A tyrosine closes the chain of the target, a nucleotidyltransferase domain-containing protein from Fusobacteriaceae, and lies at one edge of the site considered here. The rest of the site is mostly helical, with aliphatic side chains set among charged ones. The binder is a nanobody, numbered sequentially along its chain. Every structure and outcome described is a prediction, and none rests on a binding measurement.

Target sequence: MFGLEKRSEEELRAILILHGVEKAVIFGSRGSKKYKKTSDIDIAVFGDFTSTEINLMRWDIEESRIIYFVDLVHFEKVTDEEFKKSILEGKEFKIY

Starting nanobody: QVQLQESGGGLVQAGGSLRLSCAASGNISSIKATGWYRQAPGKEREFVAAISRSGRTNYADSVKGRFTISRDNAKNTVYLQMNSLKPEDTAVYYCASPPNFYWGQGTQVTVSS

Predicted starting complex, target first:
Amino acid sequence: MFGLEKRSEEELRAILILHGVEKAVIFGSRGSKKYKKTSDIDIAVFGDFTSTEINLMRWDIEESRIIYFVDLVHFEKVTDEEFKKSILEGKEFKIY
Amino acid sequence: QVQLQESGGGLVQAGGSLRLSCAASGNISSIKATGWYRQAPGKEREFVAAISRSGRTNYADSVKGRFTISRDNAKNTVYLQMNSLKPEDTAVYYCASPPNFYWGQGTQVTVSS
Repeated sequence: MFGLEKRSEEELRAILILHGVEKAVIFGSRGSKKYKKTSDIDIAVFGDFTSTEINLMRWDIEESRIIYFVDLVHFEKVTDEEFKKSILEGKEFKIY
Repeated sequence: QVQLQESGGGLVQAGGSLRLSCAASGNISSIKATGWYRQAPGKEREFVAAISRSGRTNYADSVKGRFTISRDNAKNTVYLQMNSLKPEDTAVYYCASPPNFYWGQGTQVTVSS
């Protein structure tokens, strides 16, 4: 799903669950069928989170065994309308 | 700070059942979800199951239909009911709430053939 290695996908999901994320979207190249196996993961999380909570998510992802470079975005803090649109056109990363 | 304590491990025959407990104490209001991980000898730690504060659950494919995660809020305890156990379920099982800082000590589960 999304062309991700299965153990990395499961670890990403587990980290987001433990941080209280219930909705996330993969966007950019991995949110479409045009992806490279070693490219970054662009993922947006939705919800009421502080910047500290978001940074803790980033930290745990960086410390994990996820083999990809993950760019984590907090949707509610995005101000650029084109960026919001690209995120909303992404594909749901099923948490639950 | 949150303290987590795993219990309930042991030796069981294949096909048997065990129930693991993860008791939380300390600043439990900060817990957003609790998960179970396991690590077999010579293998990396892997995700097993998680339950959110609202009660939503997720399971690794390898345990779906056999394991059930649940919470008793009165006891601040999360349970992992493990049914139809297989030798490949043999591992040290860890519970976790916020990553990296709240890992328990682990409980050994051994499933004999």

At the outset, the nanobody's A33, Y37, F47 and A50 cover a hydrophobic patch formed by target A14, I17 and L18. Around it, binder K32, E44, R56 and D61 form salt bridges with target E53, R65, E22 and K6, respectively. Each trial is compared with the parent, the best design up to that point.

The first trial, T34→F + P99→Y, is computed to be neutral. In CDR1, phenylalanine only grazes target L18, as threonine did. In CDR3, the tyrosine reaches target L56, where proline merely brushed D60, but binder D61 loses its salt bridge. Gains and losses may cancel, and the parent stays.

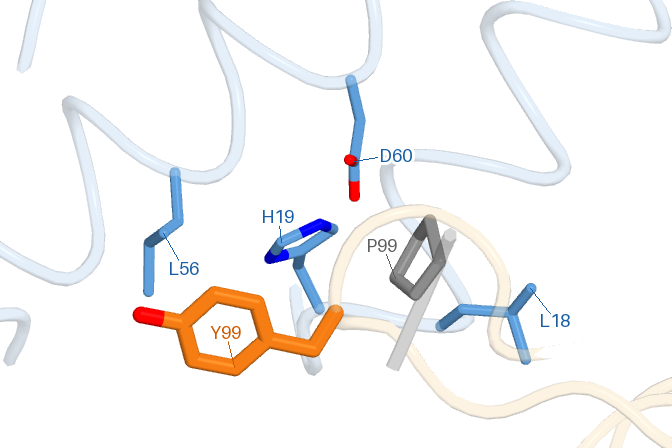
P99→Y beside target L18, H19, L56 and D60, with the old side chain gray, the new one orange and target residues blue. In every panel, a dashed line is a polar contact in that particular model; the discussion ignores those that don't recur across predictions.

At the same positions, T34→R + P99→G is expected to make little difference. Arginine also makes scant contact with target L18. Glycine, which has the amide hydrogen that proline lacks, forms backbone hydrogen bonds with target H19 and D60, yet these bring no net gain.

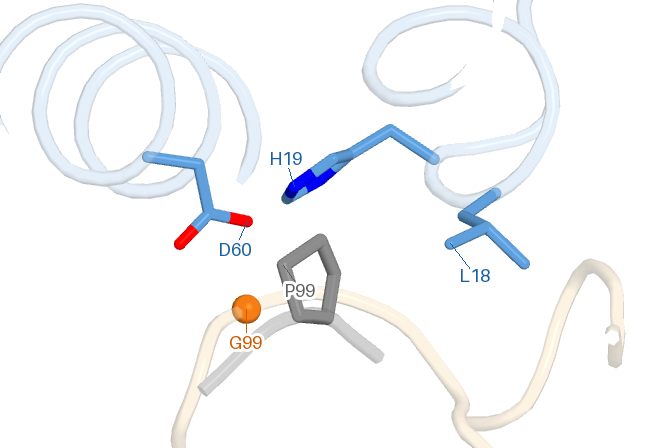
P99→G with target L18, H19 and D60.

In CDR2, S54→G + R56→F underperforms in silico. The variant has no reliable pose, so any explanation rests on the parent, where both residues face target E22 and the arginine also lies against Y96. Removing the hydroxyl and the charge may leave E22 without a polar partner.

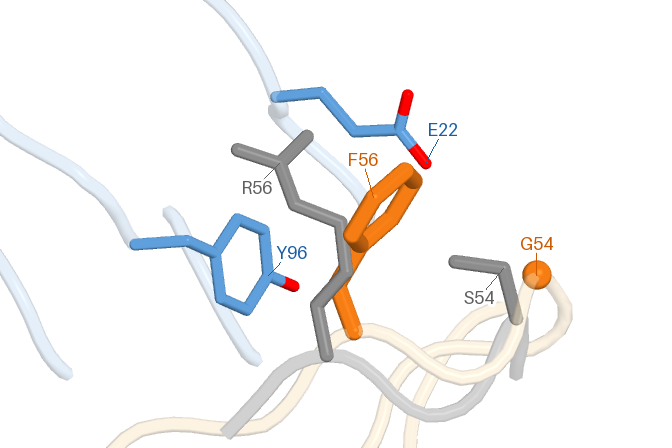
R56→F + S54→G near target E22 and Y96.

The calculation is indifferent to K32→R + N58→Q + P99→H. In CDR1, arginine keeps the salt bridge to target E53 and extends to D48 and F49. In CDR2, glutamine keeps the hydrogen bond to the target I95 backbone and adds contact with R13, while the histidine only skims the target. The conservative substitutions appear tolerated, but none is retained.

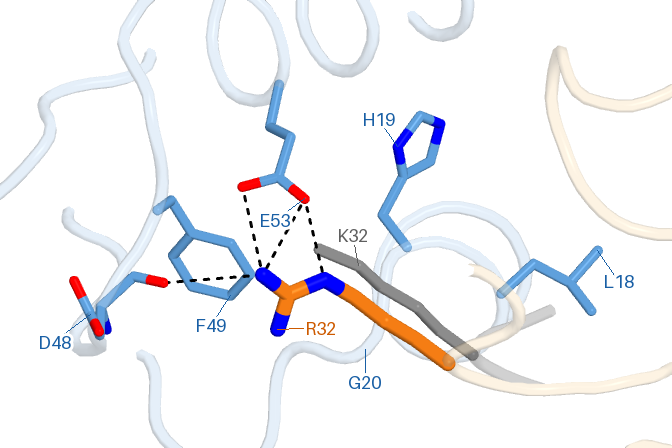
K32→R among target L18, H19, G20, D48, F49 and E53.

G35→W + N100→Y is expected to hurt. Binder G35, in CDR1, lies just within reach of target L18, and N100, in CDR3, has no persistent contact. No dependable complex is obtained, possibly because an indole cannot fit where there was only glycine.

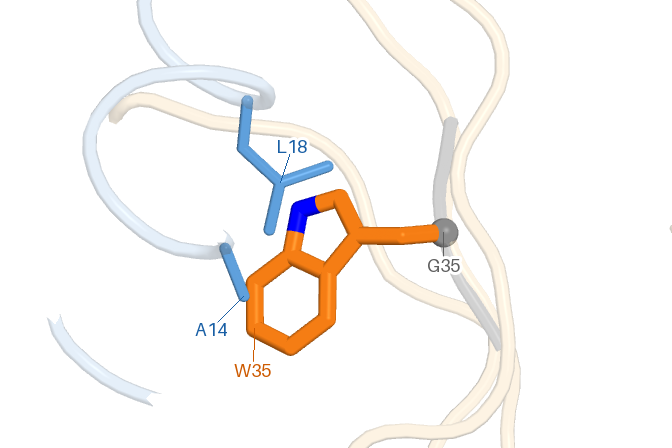
G35→W near target A14 and L18, with the variant superimposed on the parent's pose.

R56→L + N58→Y + P99→Y is strongly favored by the calculation and becomes the parent. Leucine gives up the salt bridge but rests against target E22 and Y96, and binder S54 now hydrogen-bonds to E22. Y58 trades the bond to the I95 backbone for one to target E10, laying its ring against R13, I17 and Y96. A tyrosine suits this mixed surface, offering both a broad nonpolar face and a polar tip. Y99 again meets target L56, but since that brought no gain alongside T34→F, the CDR2 pair is the likelier cause.

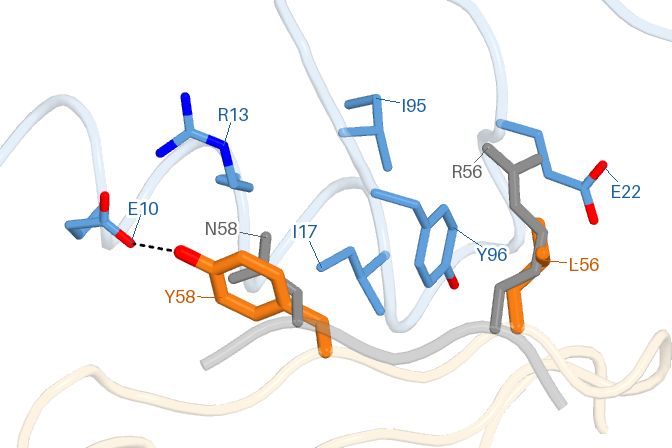
N58→Y + R56→L against target E10, R13, I17, E22, I95 and Y96.

T57→L + Y58→E + A96→K underperforms by a wide margin in silico, with no credible pose. Binder T57 in CDR2 and A96 in CDR3 had only marginal contacts. Glutamate removes the ring at 58 and brings a negative charge toward target E10, a plausible cause, although lysine near target L18 could also contribute.

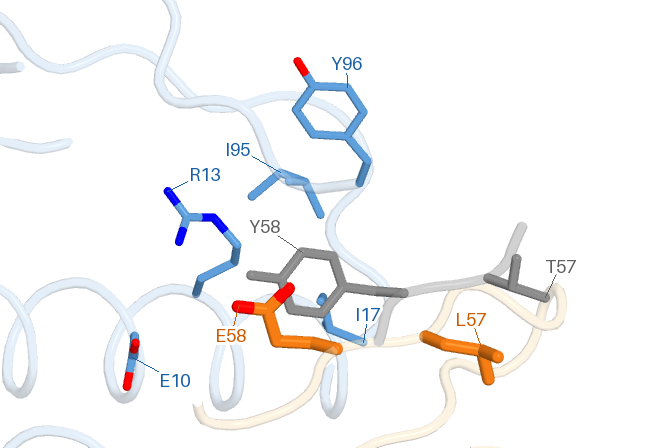
Y58→E + T57→L near target E10, R13, I17, I95 and Y96.

Within CDR2, S52→N + L56→V + Y58→D is computed to be highly unfavorable. The complex is again unresolved. S52 had little contact to lose, whereas valine shortens the side chain lying on target Y96 and aspartate replaces the ring with another acid. The recurring acid at 58 is suggestive, though not isolated.

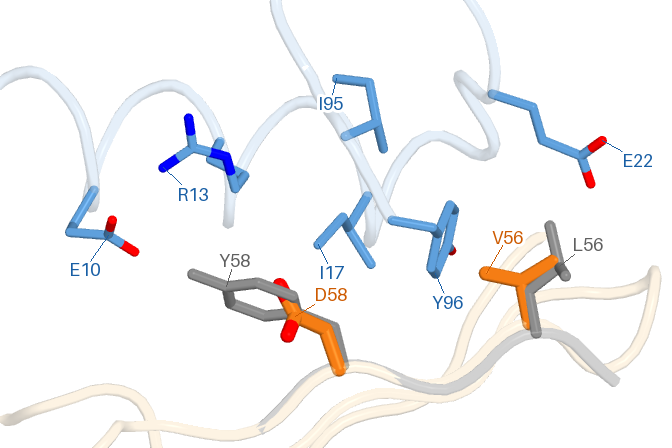
Y58→D + L56→V, overlaid on the parent's pose, with target E10, R13, I17, E22, I95 and Y96.

The calculation strongly disfavors K32→I + F101→N and cannot place the variant with confidence. In the parent, the lysine runs along target H19, G20 and F49 and pairs with E53, while F101 in CDR3 only brushes D60. Isoleucine offers neither the reach nor the charge of lysine.

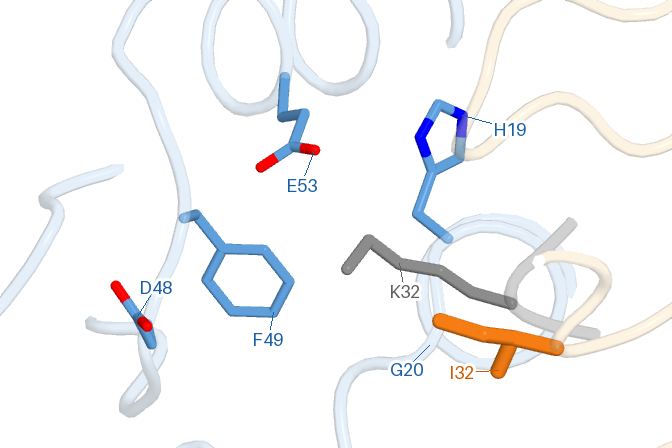
K32→I beside target H19, G20, D48, F49 and E53.

K32→L + S54→G is expected to hurt considerably, and it too lacks a trustworthy pose. Leucine cannot pair with target E53, and glycine cannot replace the serine's hydrogen bond to E22. Given that arginine was tolerated, positive charge at 32 probably matters.

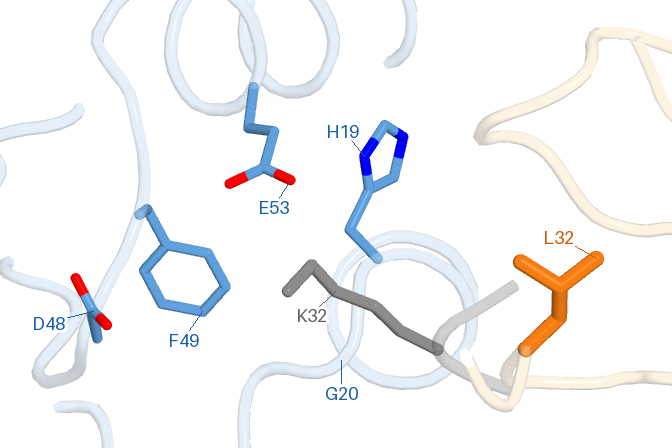
K32→L, set on the parent's pose, near target H19, G20, D48, F49 and E53.

In CDR3, S97→Y + F101→M outperforms the parent in silico and replaces it. The old residues lightly touched target L18 and D60, and the new ones hold no steady contact. Elsewhere, binder F47 gains target I17 and S52 regains Y96, but the contacts do not clearly explain the improvement.

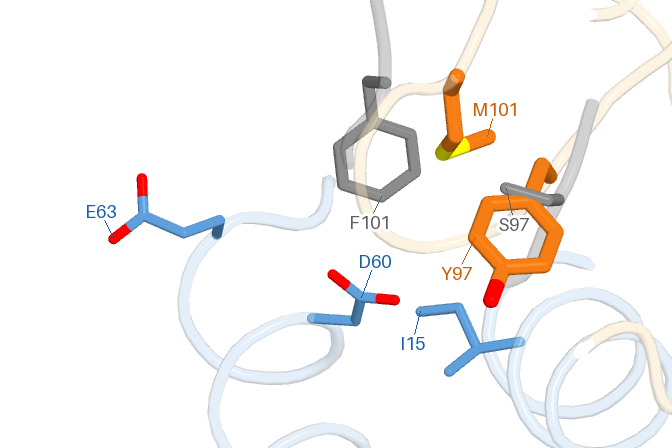
F101→M + S97→Y with target I15, D60 and E63.

P98→S + M101→F is computed to be favorable, and both are carried forward. Serine loosens the contact that proline made with target L18 and H19, while the restored phenylalanine now lies against W59. Binder Y99 and N100 also engage target D60. Removing the proline may let CDR3 settle differently, since F101 did not reach W59 earlier.

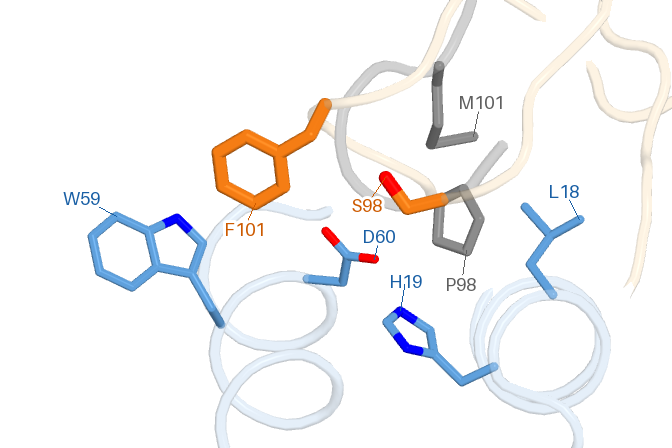
P98→S + M101→F with target L18, H19, W59 and D60.

S52→N + Y97→S is expected to help and gives the next parent. Serine at 52 scarcely reached target E22 and Y96, whereas the longer asparagine hydrogen-bonds to both and lies against the tyrosine. Position 97 stays at the fringe of target L18 with either residue, so the amide is the probable source of the gain. Its earlier poor showing likely reflects the accompanying substitutions at 56 and 58.

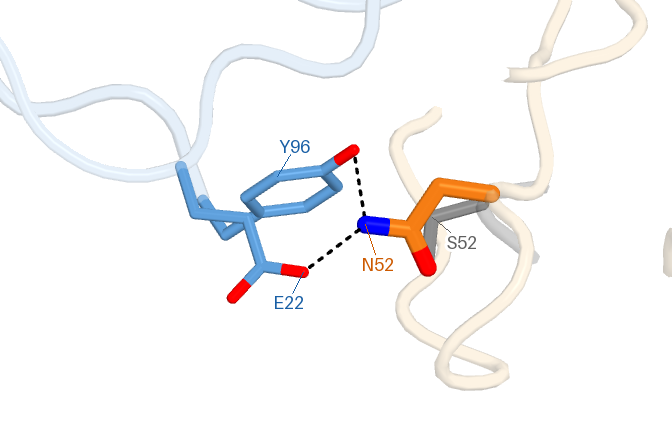
S52→N beside target E22 and Y96.

L56→E + Y58→M is heavily disfavored by the calculation. Glutamate still touches target Y96 but sits close to the like charge of E22, which loses its hydrogen bond from binder S54. Methionine keeps contact with target R13 and I17 but forfeits E10 and Y96. Repulsion and the missing ring may both contribute.

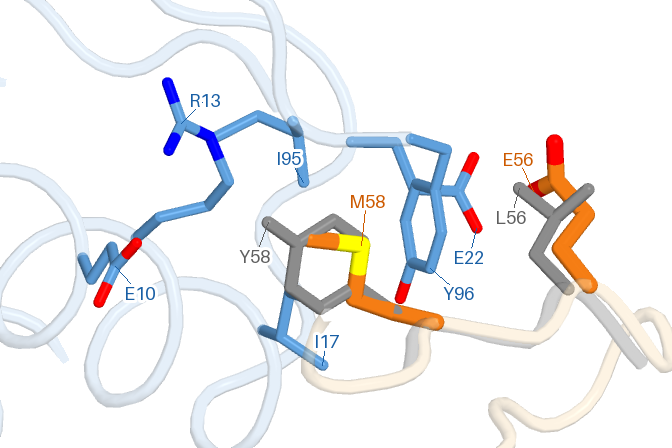
Y58→M + L56→E with target E10, R13, I17, E22, I95 and Y96.

For A50→L + F101→V, the computed effect is very unfavorable. At the base of CDR2, leucine presses on target A14, I17 and L18, where alanine made only light contact, yet binder N52 loses its hydrogen bonds. The extra bulk may displace the loop. Valine, meanwhile, no longer reaches target W59.

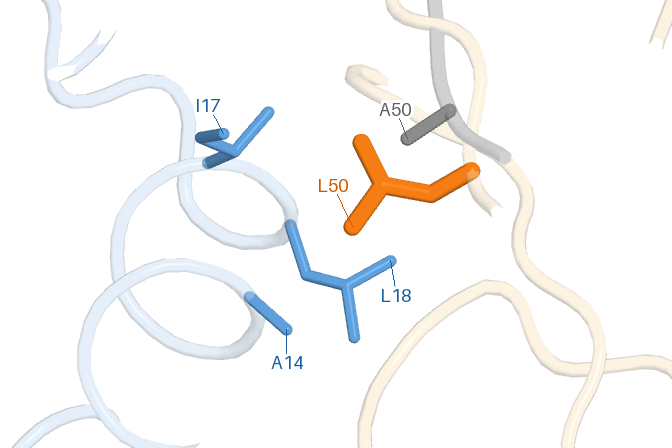
A50→L against target A14, I17 and L18.

N52→M + T57→Y markedly underperforms in silico. Methionine contacts target I17, G20 and E22 but cannot reproduce the amide's hydrogen bonds, and tyrosine at 57 remains as peripheral to target Y96 as threonine was. Polar pairing at 52 thus seems worth more than added nonpolar contact.

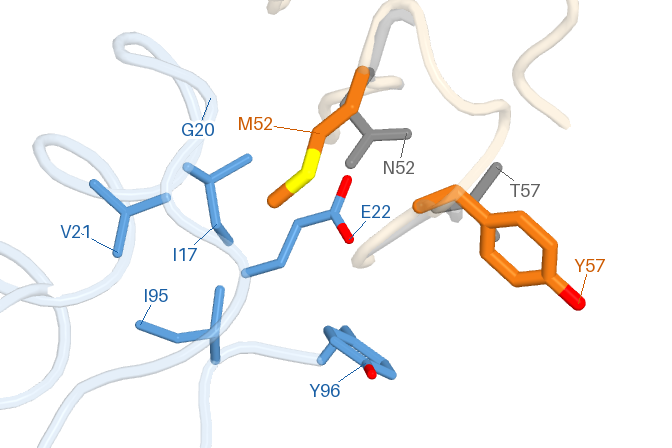
N52→M + T57→Y near target I17, G20, V21, E22, I95 and Y96.

K32→W + S98→T is expected to hurt greatly, and no convincing pose emerges. Binder S98 only skirted target L18, H19 and D60, so the likelier cause is the bulky, uncharged tryptophan, which cannot form the salt bridge to E53.

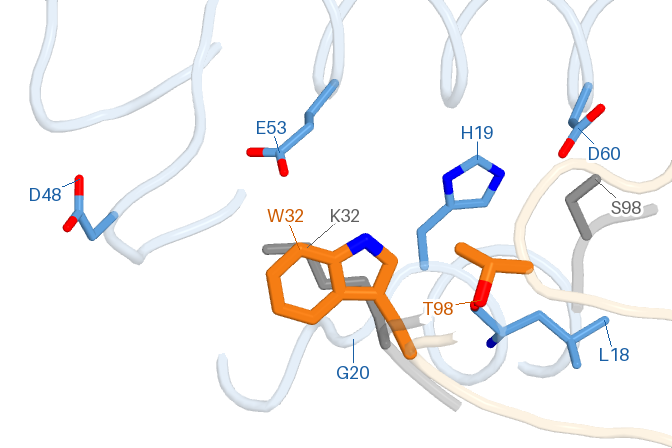
K32→W + S98→T with target L18, H19, G20, D48, E53 and D60.

The best design overall carries S52→N + R56→L + N58→Y + P98→S + P99→Y. It far outperforms the starting nanobody in silico, and its interface is predicted with confidence.

Final nanobody: QVQLQESGGGLVQAGGSLRLSCAASGNISSIKATGWYRQAPGKEREFVAAINRSGLTYYADSVKGRFTISRDNAKNTVYLQMNSLKPEDTAVYYCASSYNFYWGQGTQVTVSS

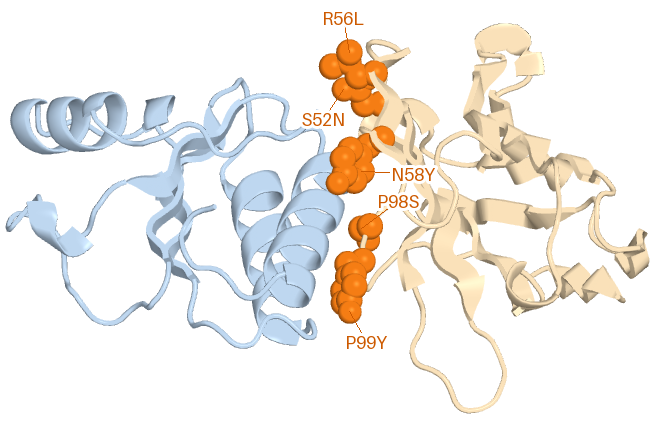
The final complex, with the target pale blue, the binder pale orange and side chains that differ from the start as orange spheres.

The predictions favor a binder that surrounds the target's terminal Y96 with CDR2: an amide at 52 and a hydroxyl at 54 to bond with target E22, leucine at 56, and tyrosine at 58 to span target E10, R13 and I17. They favor a long, positive side chain at 32 for target E53. Over the hydrophobic patch, they favor keeping binder A33, G35 and A50 small, alongside the aromatic Y37 and F47, while framework E44 pairs with target R7 and R65. In CDR3, the preferred arrangement has serine at 98, Y99 against target E11 and I15, N100 bonded to D60, and F101 on W59.

The calculations argue against acids at 56 or 58, nonpolar residues at 32 or 52, glycine at 54, and added bulk at 35 or 50. Because every trial combines substitutions, these preferences are inferences, firmest where they recur, as at positions 32 and 58.